A leucine on the edge of a beta sheet is the landmark of this site, offering its backbone to a partner strand and its side chain to a partner helix. The target is a resolvase/invertase-type recombinase catalytic domain-containing protein from Clostridia, and the binder is a 65-residue minibinder. All structures and binding outcomes here are computational estimates, and none has been measured.

Target sequence: MKAVLYCRVDGPQTSFALDAIKGQQLYLMDFAKKNNMEIAGIYLDVGYHGRTMDRPGLQSVMQAVKEGNADVILVTNYNRLYRGRFPKELQELPVVSLKEQSRKRERGGKEHDI

Starting binder: GTIVIEVRGMTAKEIKKEFDQILKKNKGLSPEDRRFIRELFKMLLYLLKDKNKNNNVTIRINFKQ

Folding the sequences together gives this model.
């Protein structure tokens, strides 16, 4: 199973933004390793707002899935991928969120964070 | 700006060397951007230190100016 890791922060290169993206990257790599996933790519959008599709890393992970170069998109939570209601283009993607309602995750199912 | 880095069949030492060369080639980066990228790659190199793995990874870092 091939995974692409997607990380996003709104802010510029502050110590807070650095810590946030380090945390995302660490969690995603650990999850991929524990689940025997091959990491095909790591995509970081630094200083990009979560309410626009106009993000180069987001477009790259969407393309990787469309081309069959990735089976899943890993995010720490759904709002890293998109803040608010997912546009239709994102609703059909194989997105796995690590923090999607952790207690309810034991029962399965994906949810959109707002 | 965008920084694209392709890691293909490389050891951790080779990845670090390639990363340092990429930072040299991208002379328009601010000191803050350079530090940020360096910290991210430190973590990546640590997690990819298994030289026996087939490391075919695309790394794309996009900075909104």
């Amino acid at each position: 199973m091939k995974a692409v890791l997607y990380c996003r922060v709104d802010g510029p290169q502050t110590s807070f933004a650095l810590d946030a993206i380090k945390g995302q990257q660490l969690y995603l790599m650990d999850f991929a390793k524990k689940n025997n996933m091959e990491i095909a790519g790591i995509y970081l959008d630094v200083g990009y707002h979560g309410r626009t599709m106009d993000r180069p890393g987001l477009q790259s992970v969407m393309q990787a899935v469309k081309e069959g170069n990735a089976d899943v998109i890993l995010v720490t939570n759904y709002n890293r991928l998109y803040r608010g209601r997912f546009p239709k283009e994102l609703q059909e993607l194989p997105v796995v969120s690590l923090k999607e309602q952790s207690r309810k995750r034991e029962r399965g199912g994906k949810e959109h964070d707002i | 700006g965008t920084i694209v880095i392709e890691v293909r069949g490389m050891t951790a030492k080779e990845i670090k060397k390639e990363f340092d060369q990429i930072l040299k080639k991208n002379k328009g980066l601010s000191p803050e951007d350079r530090r940020f990228i360096r910290e991210l790659f430190k973590m990546l190199l640590y997690l990819l230190k298994d030289k026996n793995k087939n490391n075919n990874v695309t790394i794309r870092i996009n900075f909104k100016q």

That landmark is target Leu44. The binder's second strand pairs with the target's backbone from Ala40 to Val46, while its second helix lies against target Leu18, Ile21, Lys22, Gln25 and Met29. Each round makes substitutions in the incumbent, the best binder so far.

## Round 1: E32K

E32K, in the second helix, is predicted to be helpful and is carried forward. The glutamate only grazed target Gln13, and the lysine brushes both Gln13 and Thr14. Charge reversal may matter, but such light contacts do not explain the gain.

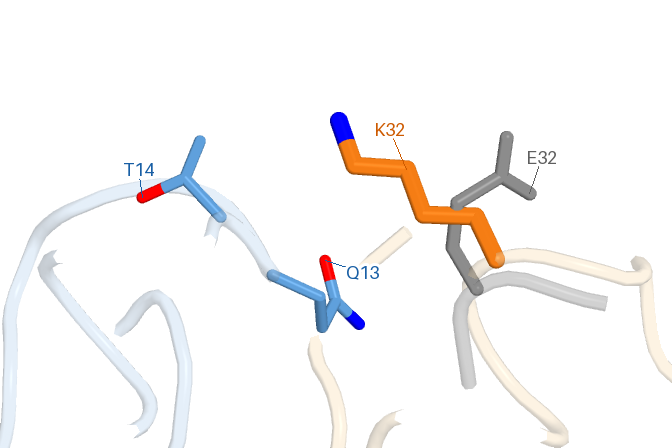
E32K beside target Gln13 and Thr14, with the old side chain gray, the new one orange and target residues blue. Throughout, dashed lines are the polar contacts of just the one model drawn; the discussion ignores those that don't recur across predictions.

## Round 2: Q21K

Q21K, in the first helix, leaves predicted affinity about the same and is not kept. Neither side chain makes lasting contact with the target.

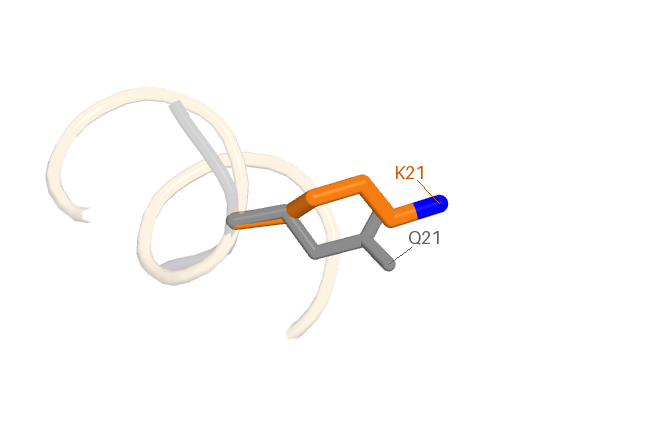
Q21K, with no target residue near enough to draw.

## Round 3: D50K, F63N, Q65W

With D50K, F63N and Q65W, predicted affinity is lower, and the incumbent stays. Position 50, in the second helix, has no stable contact either way, and the terminal tryptophan only skims target Gln13. On the strand, binder Asn63 still meets target Gln13 and Val46, adding a hydrogen bond to Gln13.

The helix gains some packing, but binder Ile61 loses target Leu44. A small polar amide may cover target Val46 less well than a phenyl ring, though no substitution is isolated here.

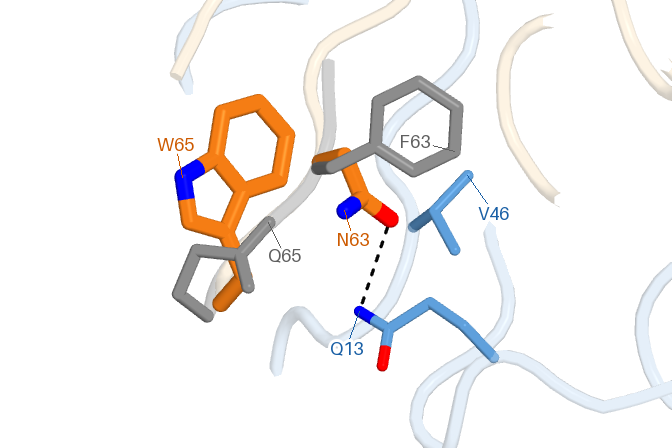
F63N and Q65W with target Gln13 and Val46.

## Round 4: F36L, I61L, F63V

Together, F36L, I61L and F63V are predicted to be harmful and are dropped. From the second helix, binder Phe36 reached target Gln13, Ala17, Leu18 and Val46, whereas leucine retains only Leu18. On the strand, binder Leu61 loosens against target Leu44, and binder Val63 loses target Val46. All remain hydrophobic, suggesting that size and shape matter too, but the blame cannot be divided.

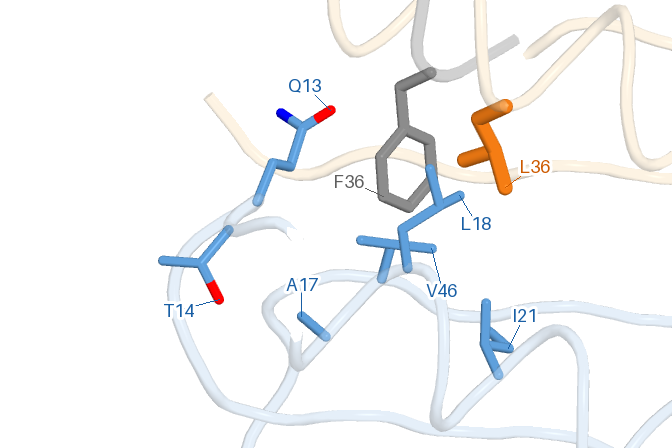
F36L among target Gln13, Ala17, Leu18, Ile21 and Val46.

## Round 5: I59K

Predicted affinity is far lower with I59K, on the second strand, so it is discarded. The isoleucine lightly touched target Ile42. The lysine variant cannot be placed reliably, leaving no new contacts to interpret. Perhaps a charge in nonpolar surroundings disrupts the interface or the binder's own fold.

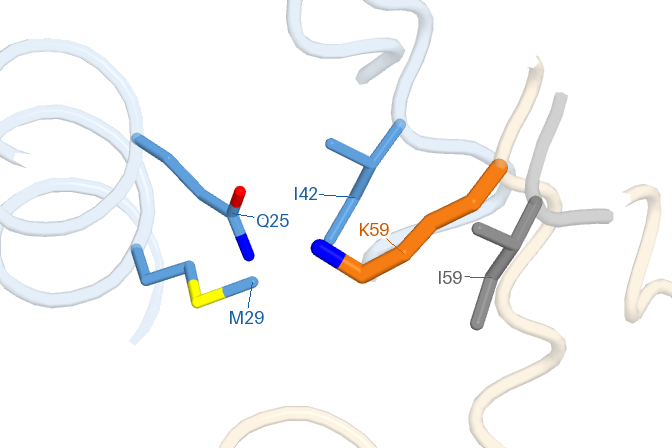
I59K with target Gln25, Met29 and Ile42.

## Round 6: F36Y

F36Y is predicted to be harmful, and the binder keeps its phenylalanine. The tyrosine leaves the patch around target Leu18 and Val46 to lie against Lys22 and hydrogen-bond to Gln25. Binder Leu40 also loses target Leu44, and binder Val57 loses target Ile39. The added hydroxyl plausibly needs a polar partner, and reaching one costs hydrophobic packing.

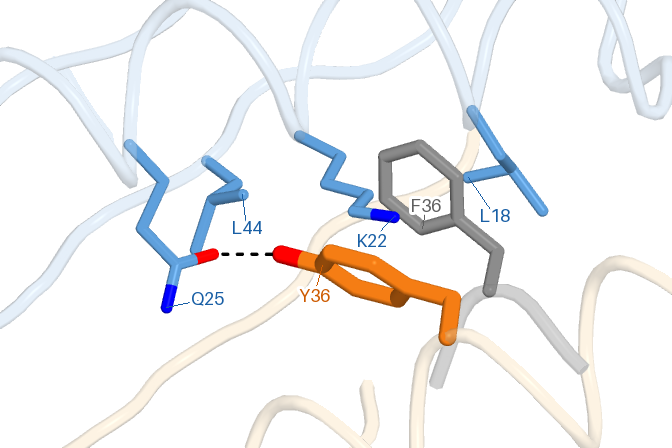
F36Y, with the old binder laid onto the new pose, near target Leu18, Lys22, Gln25 and Leu44.

## Round 7: V7T, L40A, I59L

V7T, L40A and I59L give higher predicted affinity, and all join the incumbent. Loop position 7 makes no persistent target contact before or after. In the second helix, binder Leu40 packed against target Leu18, Ile21 and Leu44; alanine instead makes a backbone hydrogen bond to target Gln25.

Binder Leu59 rests firmly on target Ile42, which isoleucine only grazed, and binder Phe36 gains target Lys22. A smaller residue at 40 may let helix and strand settle differently, but the credit belongs to the set.

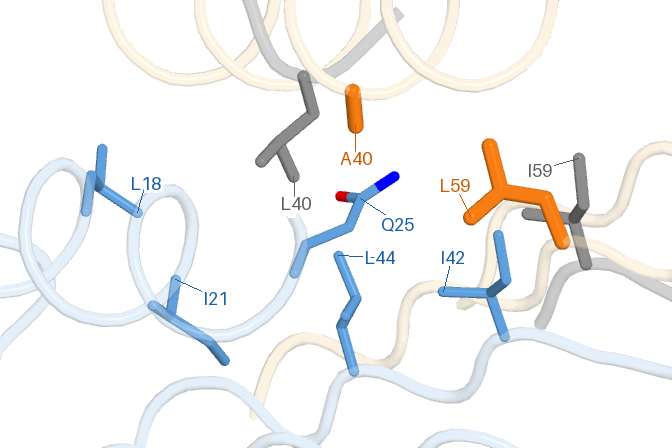
L40A and I59L with target Leu18, Ile21, Gln25, Ile42 and Leu44.

## Round 8: V57F, R60Q, K64P

The combination V57F, R60Q and K64P lowers predicted affinity and is set aside. In the loop before the strand, binder position 57 shifts from target Ile39 to Ala40. Binder Gln60 preserves the strand pairing and adds a hydrogen bond to target Ser60.

Just past the strand, binder Pro64 keeps lysine's packing against target Gly47 and Tyr48 but loses the backbone hydrogen bond with Val46. Proline has no amide hydrogen to donate, making it a reasonable suspect, even though binder Phe63 gains a backbone bond to target Tyr48.

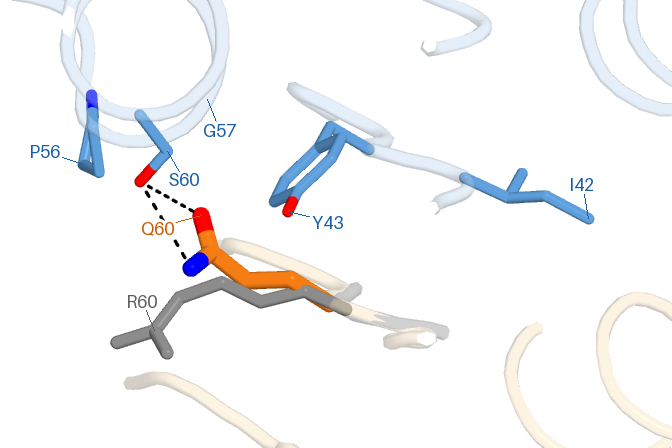
R60Q with target Ile42, Tyr43 and Ser60.

## Round 9: R60Q

Alone, R60Q is predicted to be harmless, and the incumbent stands. Like arginine, glutamine lies against target Tyr43 and bonds through its backbone to Ile42 and Leu44. A bond to target Ser60 appears, while that between binder Ala40 and target Gln25 disappears. The previous round's loss therefore probably involves V57F, K64P or both.

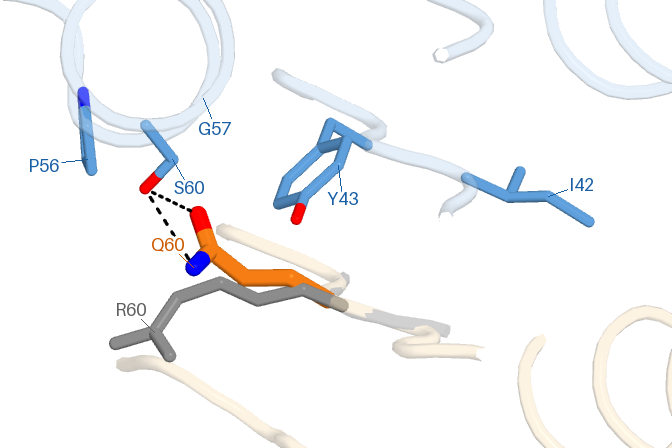
R60Q near target Tyr43, Pro56, Gly57 and Ser60.

## Round 10: M43A

Predicted affinity hardly moves with M43A, in the second helix, and it is not adopted. Methionine spanned target Lys22, Gln25, Leu26 and Met29, while alanine reaches only Met29. Broad contact can apparently contribute little, perhaps because immobilizing a flexible side chain has its own cost.

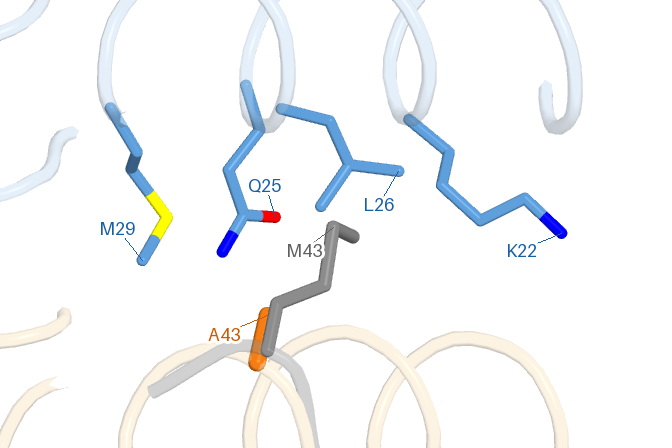
M43A facing target Lys22, Gln25, Leu26 and Met29.

## Round 11: M43V, L59F, R60Q

M43V, L59F and R60Q are predicted to be neutral together, so nothing is carried forward. Valine keeps methionine's partners, and glutamine again bonds to target Ser60. Binder Phe59 reaches target Leu44 as well as Ile42, while binder Phe36 trades target Lys22 and Leu44 for Gln13 and Ala17. Packing seems merely to be redistributed.

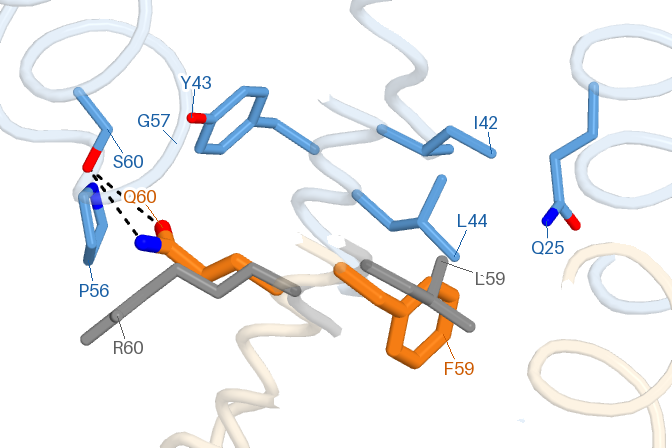
R60Q and L59F with target Ile42, Tyr43, Leu44 and Ser60.

## Round 12: L44V

L44V, in the binder's second helix, makes no clear difference to predicted affinity and is left out. The leucine brushed target Met29 and Ile42; valine touches these and Gln25 just as lightly, so little packing seems to be at stake.

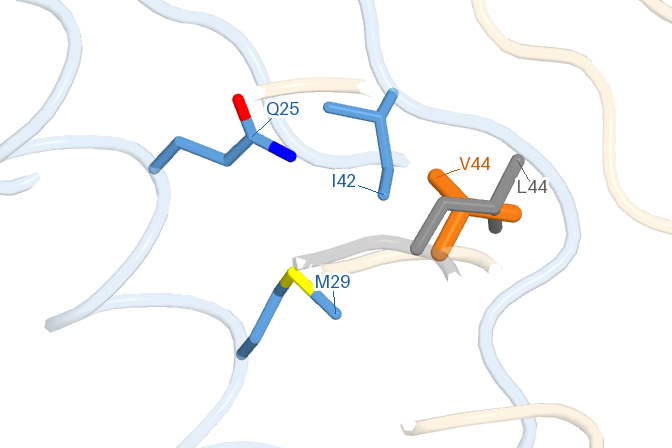
Binder L44V beside target Gln25, Met29 and Ile42.

## Round 13: M43G

M43G is predicted to be harmless but does not displace the incumbent. Methionine's packing dwindles to faint contact with target Gln25 and Met29, and the salt bridge from binder Glu39 to target Lys22 is lost. Neither appears essential, even with a residue that generally destabilizes helices.

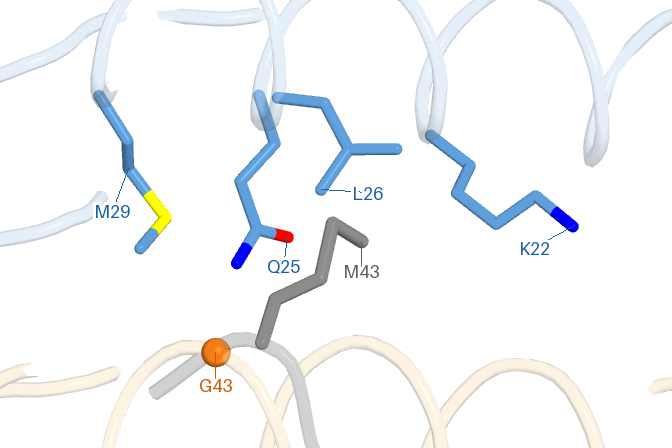
M43G opposite target Lys22, Gln25, Leu26 and Met29.

## Round 14: K64R

With K64R, predicted affinity is essentially unchanged, and lysine stays. Both residues lie against target Gly47 and Tyr48 and, unlike proline, keep the backbone hydrogen bond with Val46.

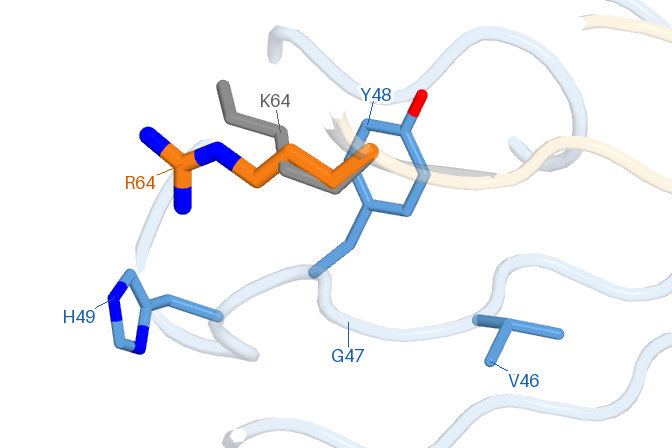
K64R with target Val46, Gly47, Tyr48 and His49.

## Round 15: V57F, R60K, K64P

V57F, R60K and K64P are predicted to be harmful as a group and are rejected. Binder Lys60 maintains the pairing and reaches target Ser60. As in round 8, binder Phe57 leaves target Ile39, and binder Pro64 forfeits the bond with target Val46. Binder Phe36 also loses target Lys22 and Leu44. The repetition implicates the shared substitutions without separating them.

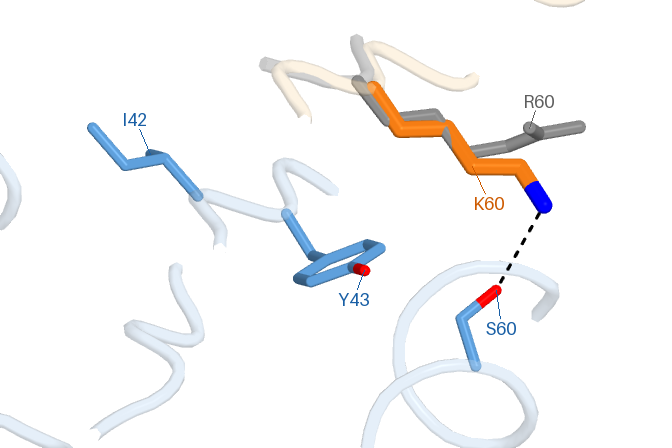
R60K with target Ile42, Tyr43 and Ser60.

## Round 16: N56M, L59W, F63H

After N56M, L59W and F63H, predicted affinity is far lower, and the incumbent remains. Binder loop position 56 loses its light touch on target Ile39 and Ala40. Binder Trp59 keeps target Ile42, adds Leu44 and hydrogen-bonds to Gln25, but binder Phe36 loses target Ile21, Lys22 and Leu44. Binder His63 gives up target Gln13 and scarcely reaches Val46.

Crowding by tryptophan and poorer coverage by the more polar histidine are both plausible causes.

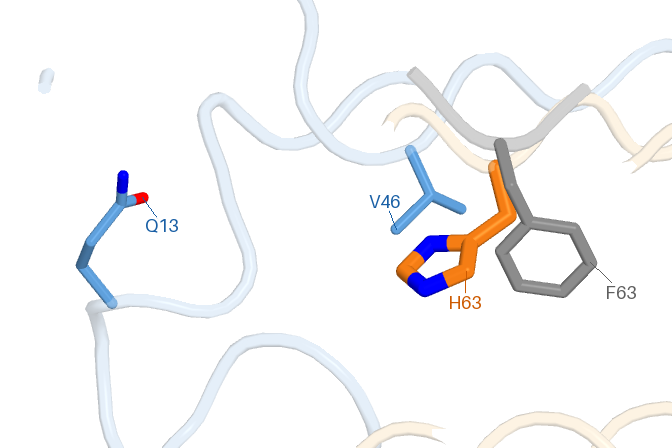
F63H beside target Gln13 and Val46.

## Round 17: R60K

By itself, R60K leaves predicted affinity level and is not retained. Lysine keeps arginine's backbone bonds and its contact with target Tyr43, adding a hydrogen bond to Ser60. As with glutamine, the backbone seems to matter more than the side chain's tip.

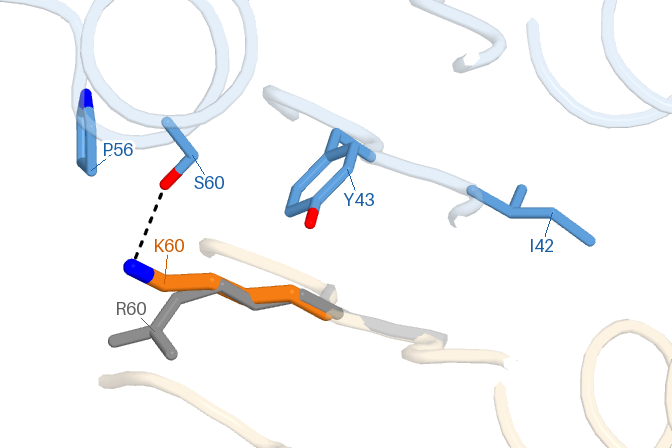
R60K near target Ile42, Tyr43, Pro56 and Ser60.

## What the predictions favor

The best design comes from round 7 and carries V7T, E32K, L40A and I59L. Its predicted affinity is far higher than the starting binder's, and its interface is modelled with confidence.

Final binder: GTIVIETRGMTAKEIKKEFDQILKKNKGLSPKDRRFIREAFKMLLYLLKDKNKNNNVTLRINFKQ

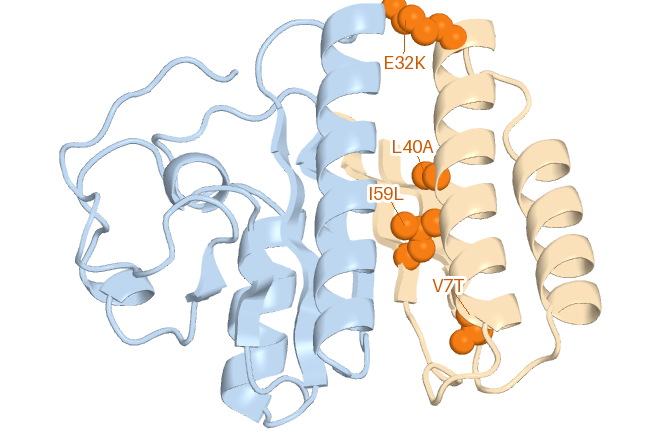
The final complex, with the target pale blue, the binder pale orange and side chains that differ from the start as orange spheres.

The predictions favor backbone pairing from binder positions 58, 60, 62 and 64 along target Ala40 to Val46. Between these, they favor hydrophobic side chains: leucine or phenylalanine at 59 against target Ile42, isoleucine at 61 against target Leu44, and phenylalanine at 63 against target Val46, although most of this evidence comes from combined substitutions.

On the binder's helix, they favor phenylalanine at 36, over target Leu18, Ile21 and Val46, and lysine at 32. Alanine at 40 is favored in company with Thr7 and Leu59. Binder position 43 tolerates much smaller residues, 60 accepts arginine, lysine or glutamine, and 64 accepts lysine or arginine.

The predictions disfavor lysine at 59 and tyrosine at 36. With less certainty about individual causes, they also argue against tryptophan at 59, leucine at 36, smaller or polar residues at 63, and phenylalanine at 57 combined with proline at 64.